# Fitting an antibody Fv to an archaeal Lrp-family regulator

The target is an archaeal DNA-binding transcriptional regulator of the Lrp family, possibly just one domain of it.

Target sequence: MSVGFVLINVTPGKERDVFDLLLKEPDIPEIYPLFGEYDLIAKVMVKDFDQLSDIVFNRIRKINGVTDTKTLTGGKF

Starting Fv: VH: QVQLQESGPGLVKPSQTLSLTCSFSGFSLSTSFVAVGWIRQPSGKGLEWLAHIAYNDETYYNPSLKSRLTISKDTSKNQVSLKITSVTAADTAVYFCAHRGYFGGNLDYWGQGTLVTVSS VL: DIQMTQSTSSLSASVGDRVTITCRASQSVSNKLNWYQQKPGKAVKLLIYYASLLQSGVPSRFSGSGSGTDYTLTISSLQQEDFATYFCQQYFSVALTFGQGTKLEIK

In silico complex, binder last:
């Protein structure tokens, strides 16, 4: 299992609705509201990066109110 | 309804530590997605954000002042405290506490403010 | 830090005038920008959030506009109770910063 983090921006007024929908996702064990550039962060449990990309484009970005996302993956030293 | 009230010493001598308390009602800083922040205003000047502490114990500080600031909370008393070490005349200001929601990111409720004077 | 600049420190106008107050950010803040009103001896009041959204209980004569680095607060018909200092504030960064304020004086 691999972990990705997705930063999410939301249309003003839809933050709670998007938050609640993401809470229902079985592949998203954690979601938190943020201060700063992005409105939410989701921890995504995946097999690989192809699955992460599929979840981002076909699940997260399809939610009404999601305006922008940025995917973060683990760095190596 | 959300209400906040600041309390502080009024007068502090230079080099001492300034301690401020924000008492609030109408929300919880333990279970809600909220934070309480501190903002100050020197006489006739602009607003300067100092710090905030969130429901999940995360603390955030103004980078230019971070080494002198400590924010803490007592959720059982509905209080947030700020300490500022090594004060000078530049720390003379009205100090406000304010409620900050995560959704919307704004300082939507403010206290009335408390004046702190740093004087020999 | 993101610097917020209100180039006009003081502005005089008459009741009924349309008043515009400007704010410039040192980088894009992507509409994460608020406007506040401060009257002498009173608590600060949130007017506008997310650049253009009106806070509950604020009169509709107040409006906000702009994008990127340039933002505007407009009062469409100035009232005597609108004498105050107005601040912009960005929340694009975790470190909040305010403009220096624009004092609106009624002629």

The site combines a helix face (E15, R16, F19), a strand and loop running from Y32 to L40, and nearby N9 and P12. Numbering is sequential along each chain; antibody residues carry VH or VL, and unprefixed residues belong to the target. Every structure and binding outcome here comes from prediction, with nothing measured.

Each candidate is made from the best design so far, the baseline, and compared with it.

## Around the F35 loop

The first candidate is VH R100S with VL Y91R. VH R100 rests against F35, while VL Y91 only grazes G36. Predicted binding is essentially unchanged, so the starting design remains the baseline. The pose shifts: VH S100 has no stable contact, VH A35, VH H52 and VH Y60 leave F35, and VL R91 just brushes L34 and F35. New CDR-H1 contacts with E15, F19 and L40 may compensate.

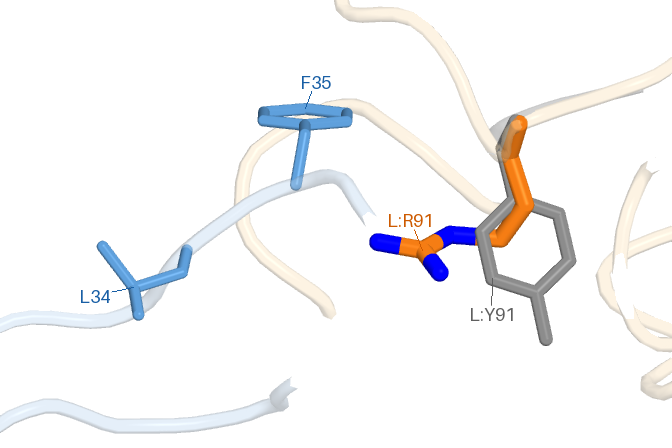
VL Y91R near L34 and F35, with the old binder overlaid on the new pose, the old side chain gray, the new one orange and target residues blue. The close-ups each come from a single predicted structure, whose polar contacts are dashed; the text follows the consensus of the predictions, so the two can differ.

Next comes VL K32I/V94Y. VL K32 hydrogen-bonds to the G36 backbone and forms a salt bridge with D39, and VL V94 lies against F35. The result is a large predicted loss, with no reliable pose. Isoleucine can make neither polar interaction, a plausible cause, though the bulkier tyrosine may contribute.

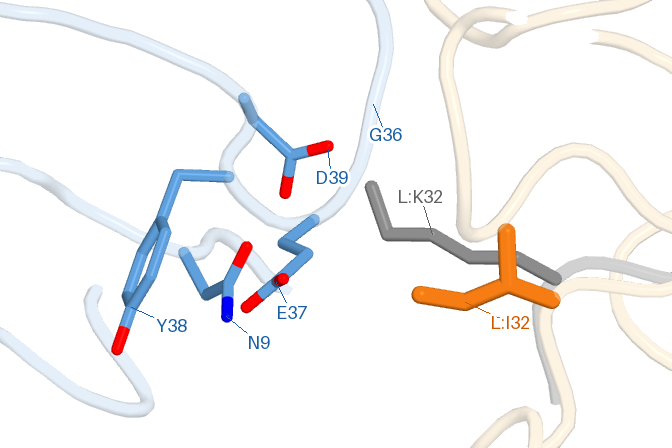
VL K32I overlaid on the earlier pose, beside N9 and G36 to D39.

VH A35E with VL F92T changes an alanine touching F35 and a phenylalanine that lies against E37 and shares a backbone hydrogen bond with it. Computed binding goes down sharply. The complex cannot be modelled with confidence, but a carboxylate beside the F35 ring is probably costly, and threonine offers E37 less surface.

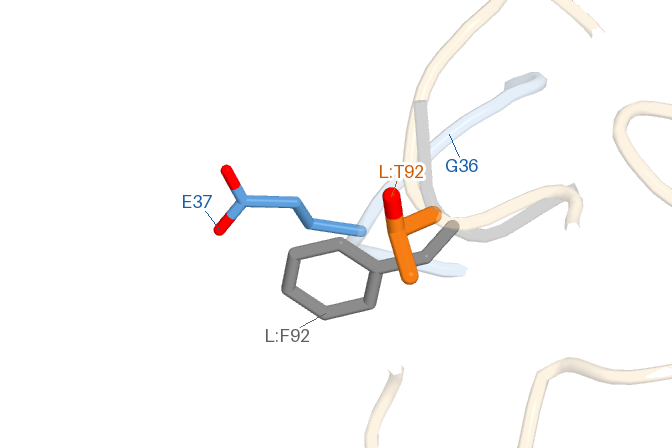
VL F92T overlaid on the earlier pose, beside G36 and E37.

## CDR-H1 at F19 and P33

In VH F33Y/T59K, the original phenylalanine sits against F19 and P33, and the threonine has no lasting target contact. This is a predicted gain, and both substitutions enter the baseline. VH Y33 keeps the same partners and VH K59 finds none, so the contacts do not explain the gain or assign it to either change.

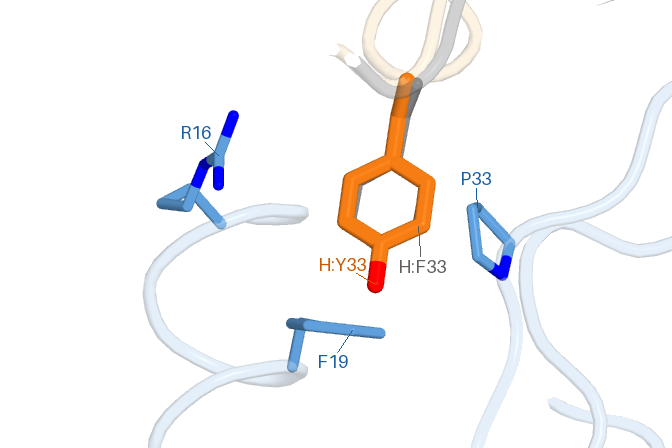
VH F33Y with R16, F19 and P33.

## The light chain at D39, E37 and P12

VL K32H/F92R replaces the lysine, which now reaches the backbones of both G36 and E37 as well as D39, and the ring lying on E37. The calculation strongly disfavors the pair and yields no trustworthy pose. Histidine is shorter than lysine and mostly neutral, so it may fail to hold this acidic loop, even with an arginine added nearby.

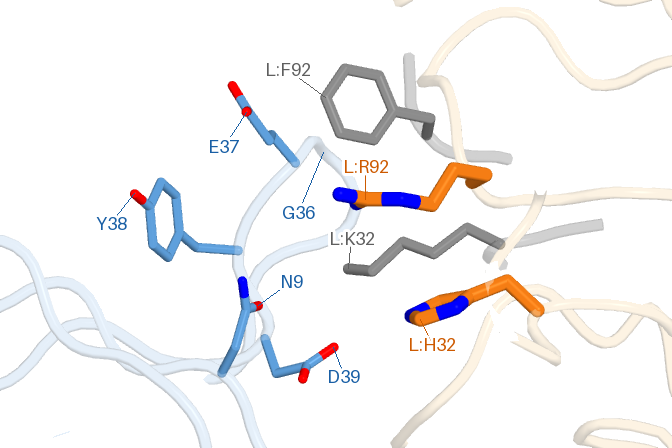
VL K32H/F92R with N9 and G36 to D39.

VH R100M with VL Y50V alters an arginine against F35 and a tyrosine against P12. Predicted binding is greatly reduced, and the Fv has no dependable placement. Aromatic rings stack well on proline, so valine may give up useful packing, but the methionine could also be responsible.

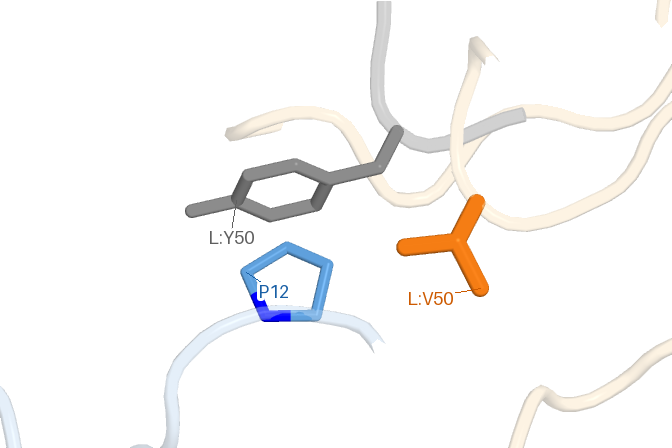
VL Y50V with P12.

The next candidate pairs VH V36I, at a position without stable target contact, with VL Y91R, where the tyrosine skims G36. Computed binding goes up, and both are carried forward. This time VL R91 forms a salt bridge with D39, alongside VL K32. That bridge is the likeliest reason, although an indirect effect of VH I36 is possible. Its absence in the first candidate suggests that it depends on the surrounding pose.

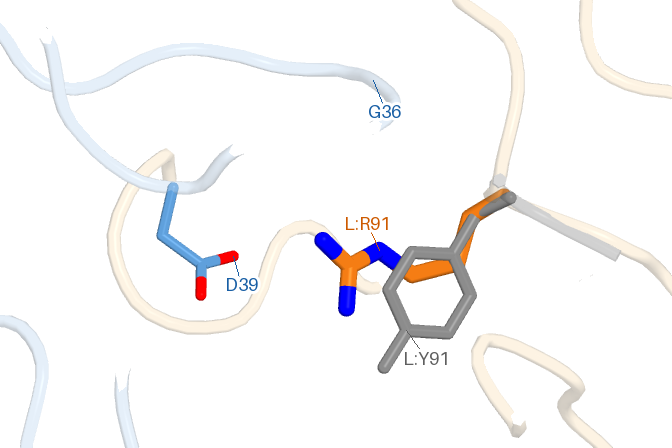
VL Y91R with G36 and D39.

VL K32Q/R91I changes both partners of D39, including the lysine that bonds to the G36 and E37 backbones. A large predicted loss follows. Neither new residue holds the target, and the Fv shifts: VH Y33 trades F19 for Y32, VH Y102 leaves L34 and F35, and VH Y55 picks up F35 and the P33 backbone. The positive pair probably helps set the orientation.

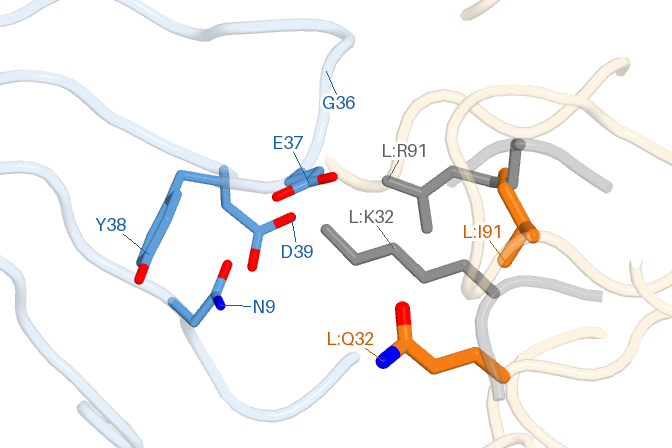
VL K32Q/R91I with N9 and G36 to D39.

VH R100M returns with VL R91Y, replacing the arginines at F35 and D39 respectively. Computed binding falls steeply. VH M100 still touches F35, as VH Y60 and VL V94 now do, but VL Y91 merely grazes G36, and VH F103 exchanges R16 for L40. Extra nonpolar contact apparently cannot make up for the salt bridge, though the methionine may carry its own cost.

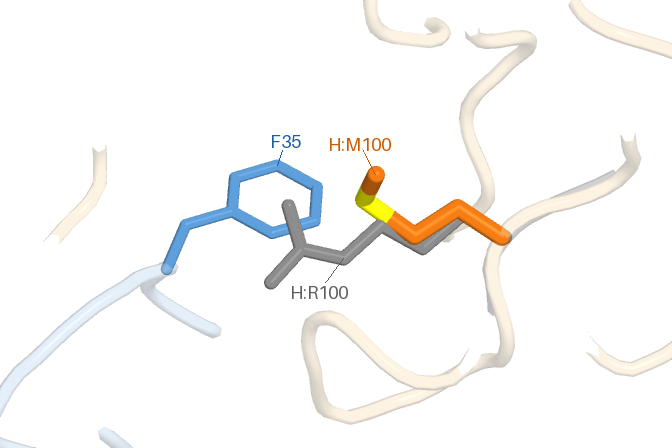
VH R100M with F35.

VL L53Y/V94F enlarges a leucine on P12 and a valine that, in this baseline, only brushes F35 and G36. Predicted binding is about the same, and neither is kept. VL Y53 still covers P12 and VL F94 just reaches G36, suggesting room for larger rings but little reward.

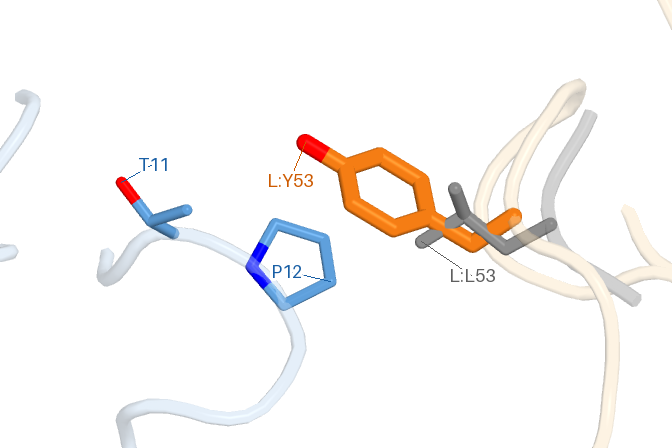
VL L53Y with T11 and P12.

In VL F92L/S93N, the phenylalanine contacts E37 through both ring and backbone, and the serine lightly touches G36. The calculation shows no clear preference, so the baseline stands. VL L92 preserves both E37 contacts, so a ring seems unnecessary, and VL N93 still skims G36. VL K32 loses its D39 bridge, perhaps offset by VL R91 bonding to the G36 backbone and VL V94 settling against F35.

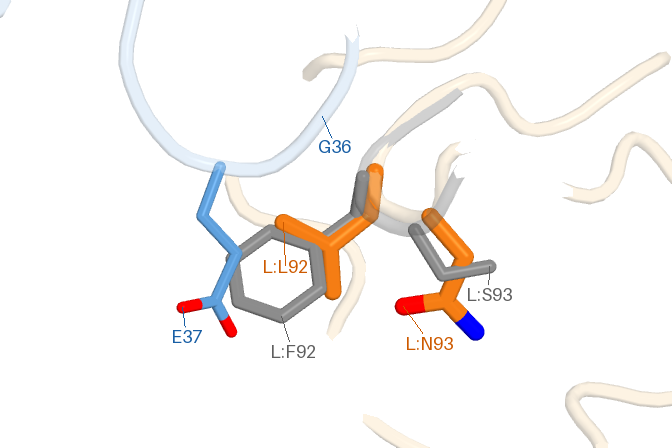
VL F92L/S93N with G36 and E37.

## The heavy chain on the helix face

VH Y33Q/G104V changes the ring on F19 and P33 and a glycine at the edge of E15. It is strongly disfavored by the calculation, leaving no credible pose to inspect. Glutamine lacks the ring's broad nonpolar face, and valine may crowd or distort CDR-H3; either could explain the result.

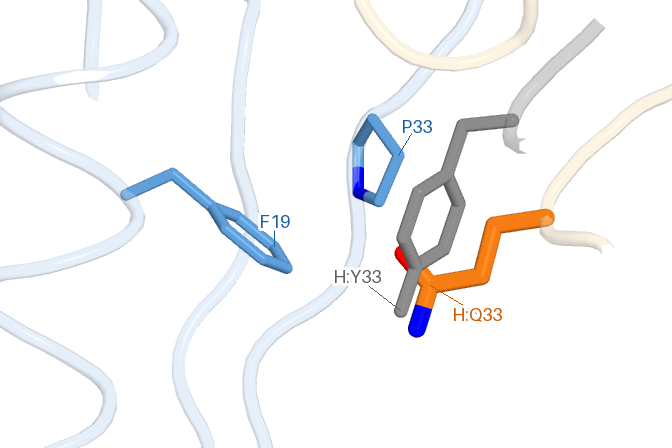
VH Y33Q with F19 and P33.

VH F103H comes with VL S93N. VH F103 nestles among E15, R16, F19 and P33, while VL S93 grazes G36. Predicted binding drops a long way, and the pose becomes uncertain. Since VL S93N was tolerated earlier in another pairing, suspicion falls on the smaller, more polar histidine.

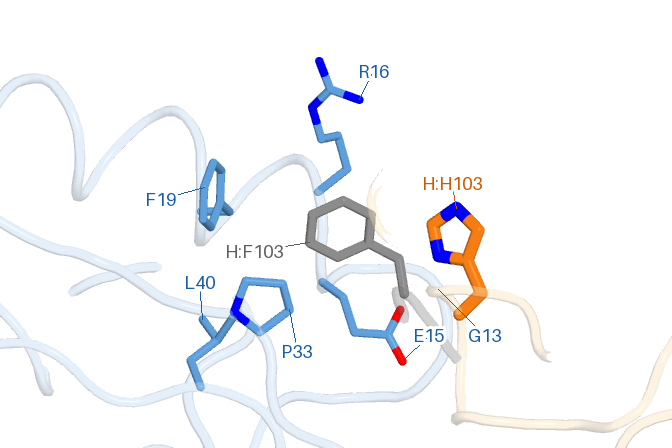
VH F103H with G13, E15, R16, F19, P33 and L40.

VH F103Y with VL K32R alters that same ring and the lysine serving G36, E37 and D39. The predicted loss is again large, with no reliable complex. Both substitutions are conservative, so at least one site appears sensitive to shape: the hydroxyl may not fit against the helix, or the guanidinium may not match the loop.

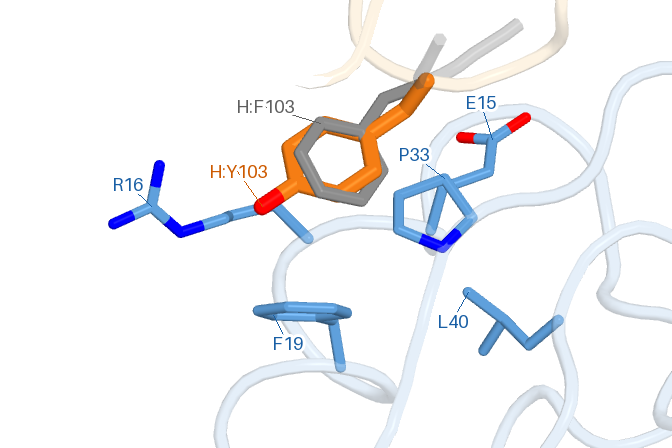
VH F103Y with E15, R16, F19, P33 and L40.

## The rim and its neighbouring contacts

VH Y60I with VL S30K changes two residues that have no persistent target contact in the current baseline. Predicted binding is improved, and this becomes the new baseline. Neither new side chain engages the target, so direct contacts give no explanation. Longer-range attraction between the lysine and the acidic loop is one possibility.

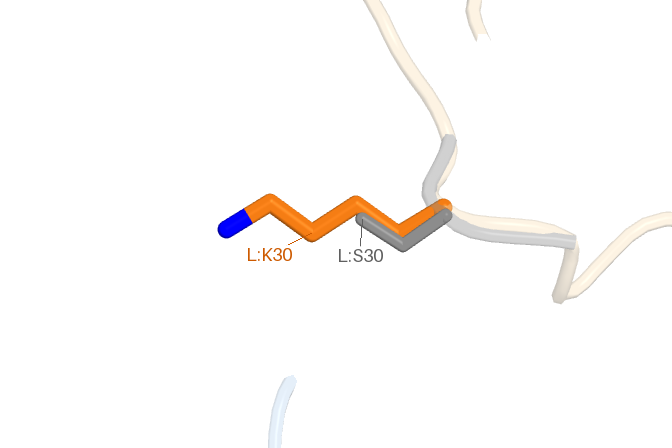
VL S30K, with no target residue close enough to draw.

VH Y33F/L107F changes the tyrosine on F19 and P33 and a leucine without a regular target partner. Computed binding goes down, and the pair is dropped. VH F33 keeps both contacts, and VH F107 makes none. Together with the earlier gain, this hints that tyrosine is preferred at VH 33, but neither candidate isolates it.

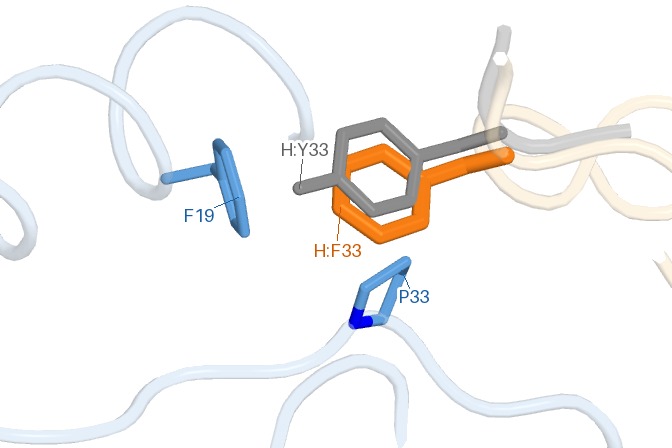
VH Y33F with F19 and P33.

VL Y50K/V94T replaces the ring on P12 and the valine brushing F35 and G36. The outcome is a large predicted loss. VL K50 still touches P12 and adds salt bridges to E15 and D39, while VL T94 skims F35, but VL R91 loses its own bridge to D39. The lysine may displace a better-placed partner while covering the proline less well than tyrosine.

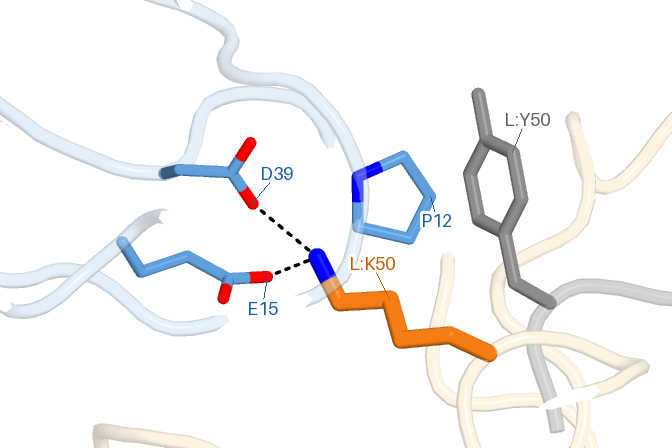
VL Y50K with P12, E15 and D39.

## The whole interface

The best design carries VH F33Y/V36I/T59K/Y60I and VL S30K/Y91R. It shows a large predicted gain over the start, and its interface is modelled with confidence.

Final Fv: VH: QVQLQESGPGLVKPSQTLSLTCSFSGFSLSTSYVAIGWIRQPSGKGLEWLAHIAYNDEKIYNPSLKSRLTISKDTSKNQVSLKITSVTAADTAVYFCAHRGYFGGNLDYWGQGTLVTVSS VL: DIQMTQSTSSLSASVGDRVTITCRASQSVKNKLNWYQQKPGKAVKLLIYYASLLQSGVPSRFSGSGSGTDYTLTISSLQQEDFATYFCQQRFSVALTFGQGTKLEIK

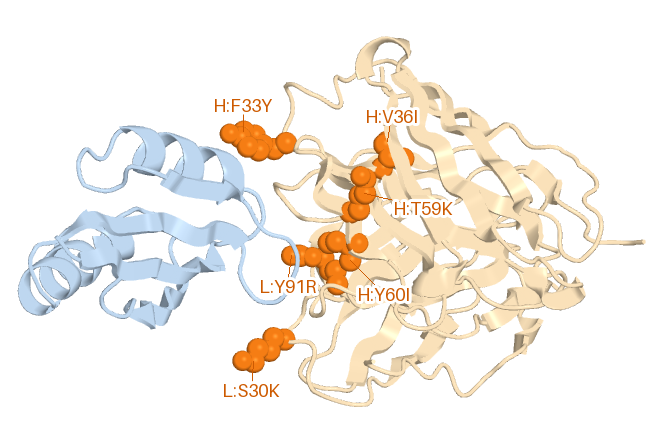
The final complex, with the target pale blue, the Fv pale orange and side chains that differ from the start as orange spheres.

On the heavy-chain side, the predictions favor aromatic cover for the helix face and P33: phenylalanine at VH 103 and a ring, probably tyrosine, at VH 33. VH Y102, which was never varied, lies along P33 to F35, and the small VH A35 and long VH R100 complete the packing around F35.

On the light-chain side, they favor lysine at VL 32 and arginine at VL 91 facing D39, with the lysine also bonding to the loop backbone, and tyrosine at VL 50 over P12. VL 92 accepts phenylalanine or leucine against E37, and VL 53, VL 93 and VL 94 allow some variation.

The calculation disfavors candidates that put polar side chains in place of the contacting rings, set an acid beside F35, or replace or compete with the partners of D39. Because every candidate changed two residues, these preferences for individual positions remain inferences.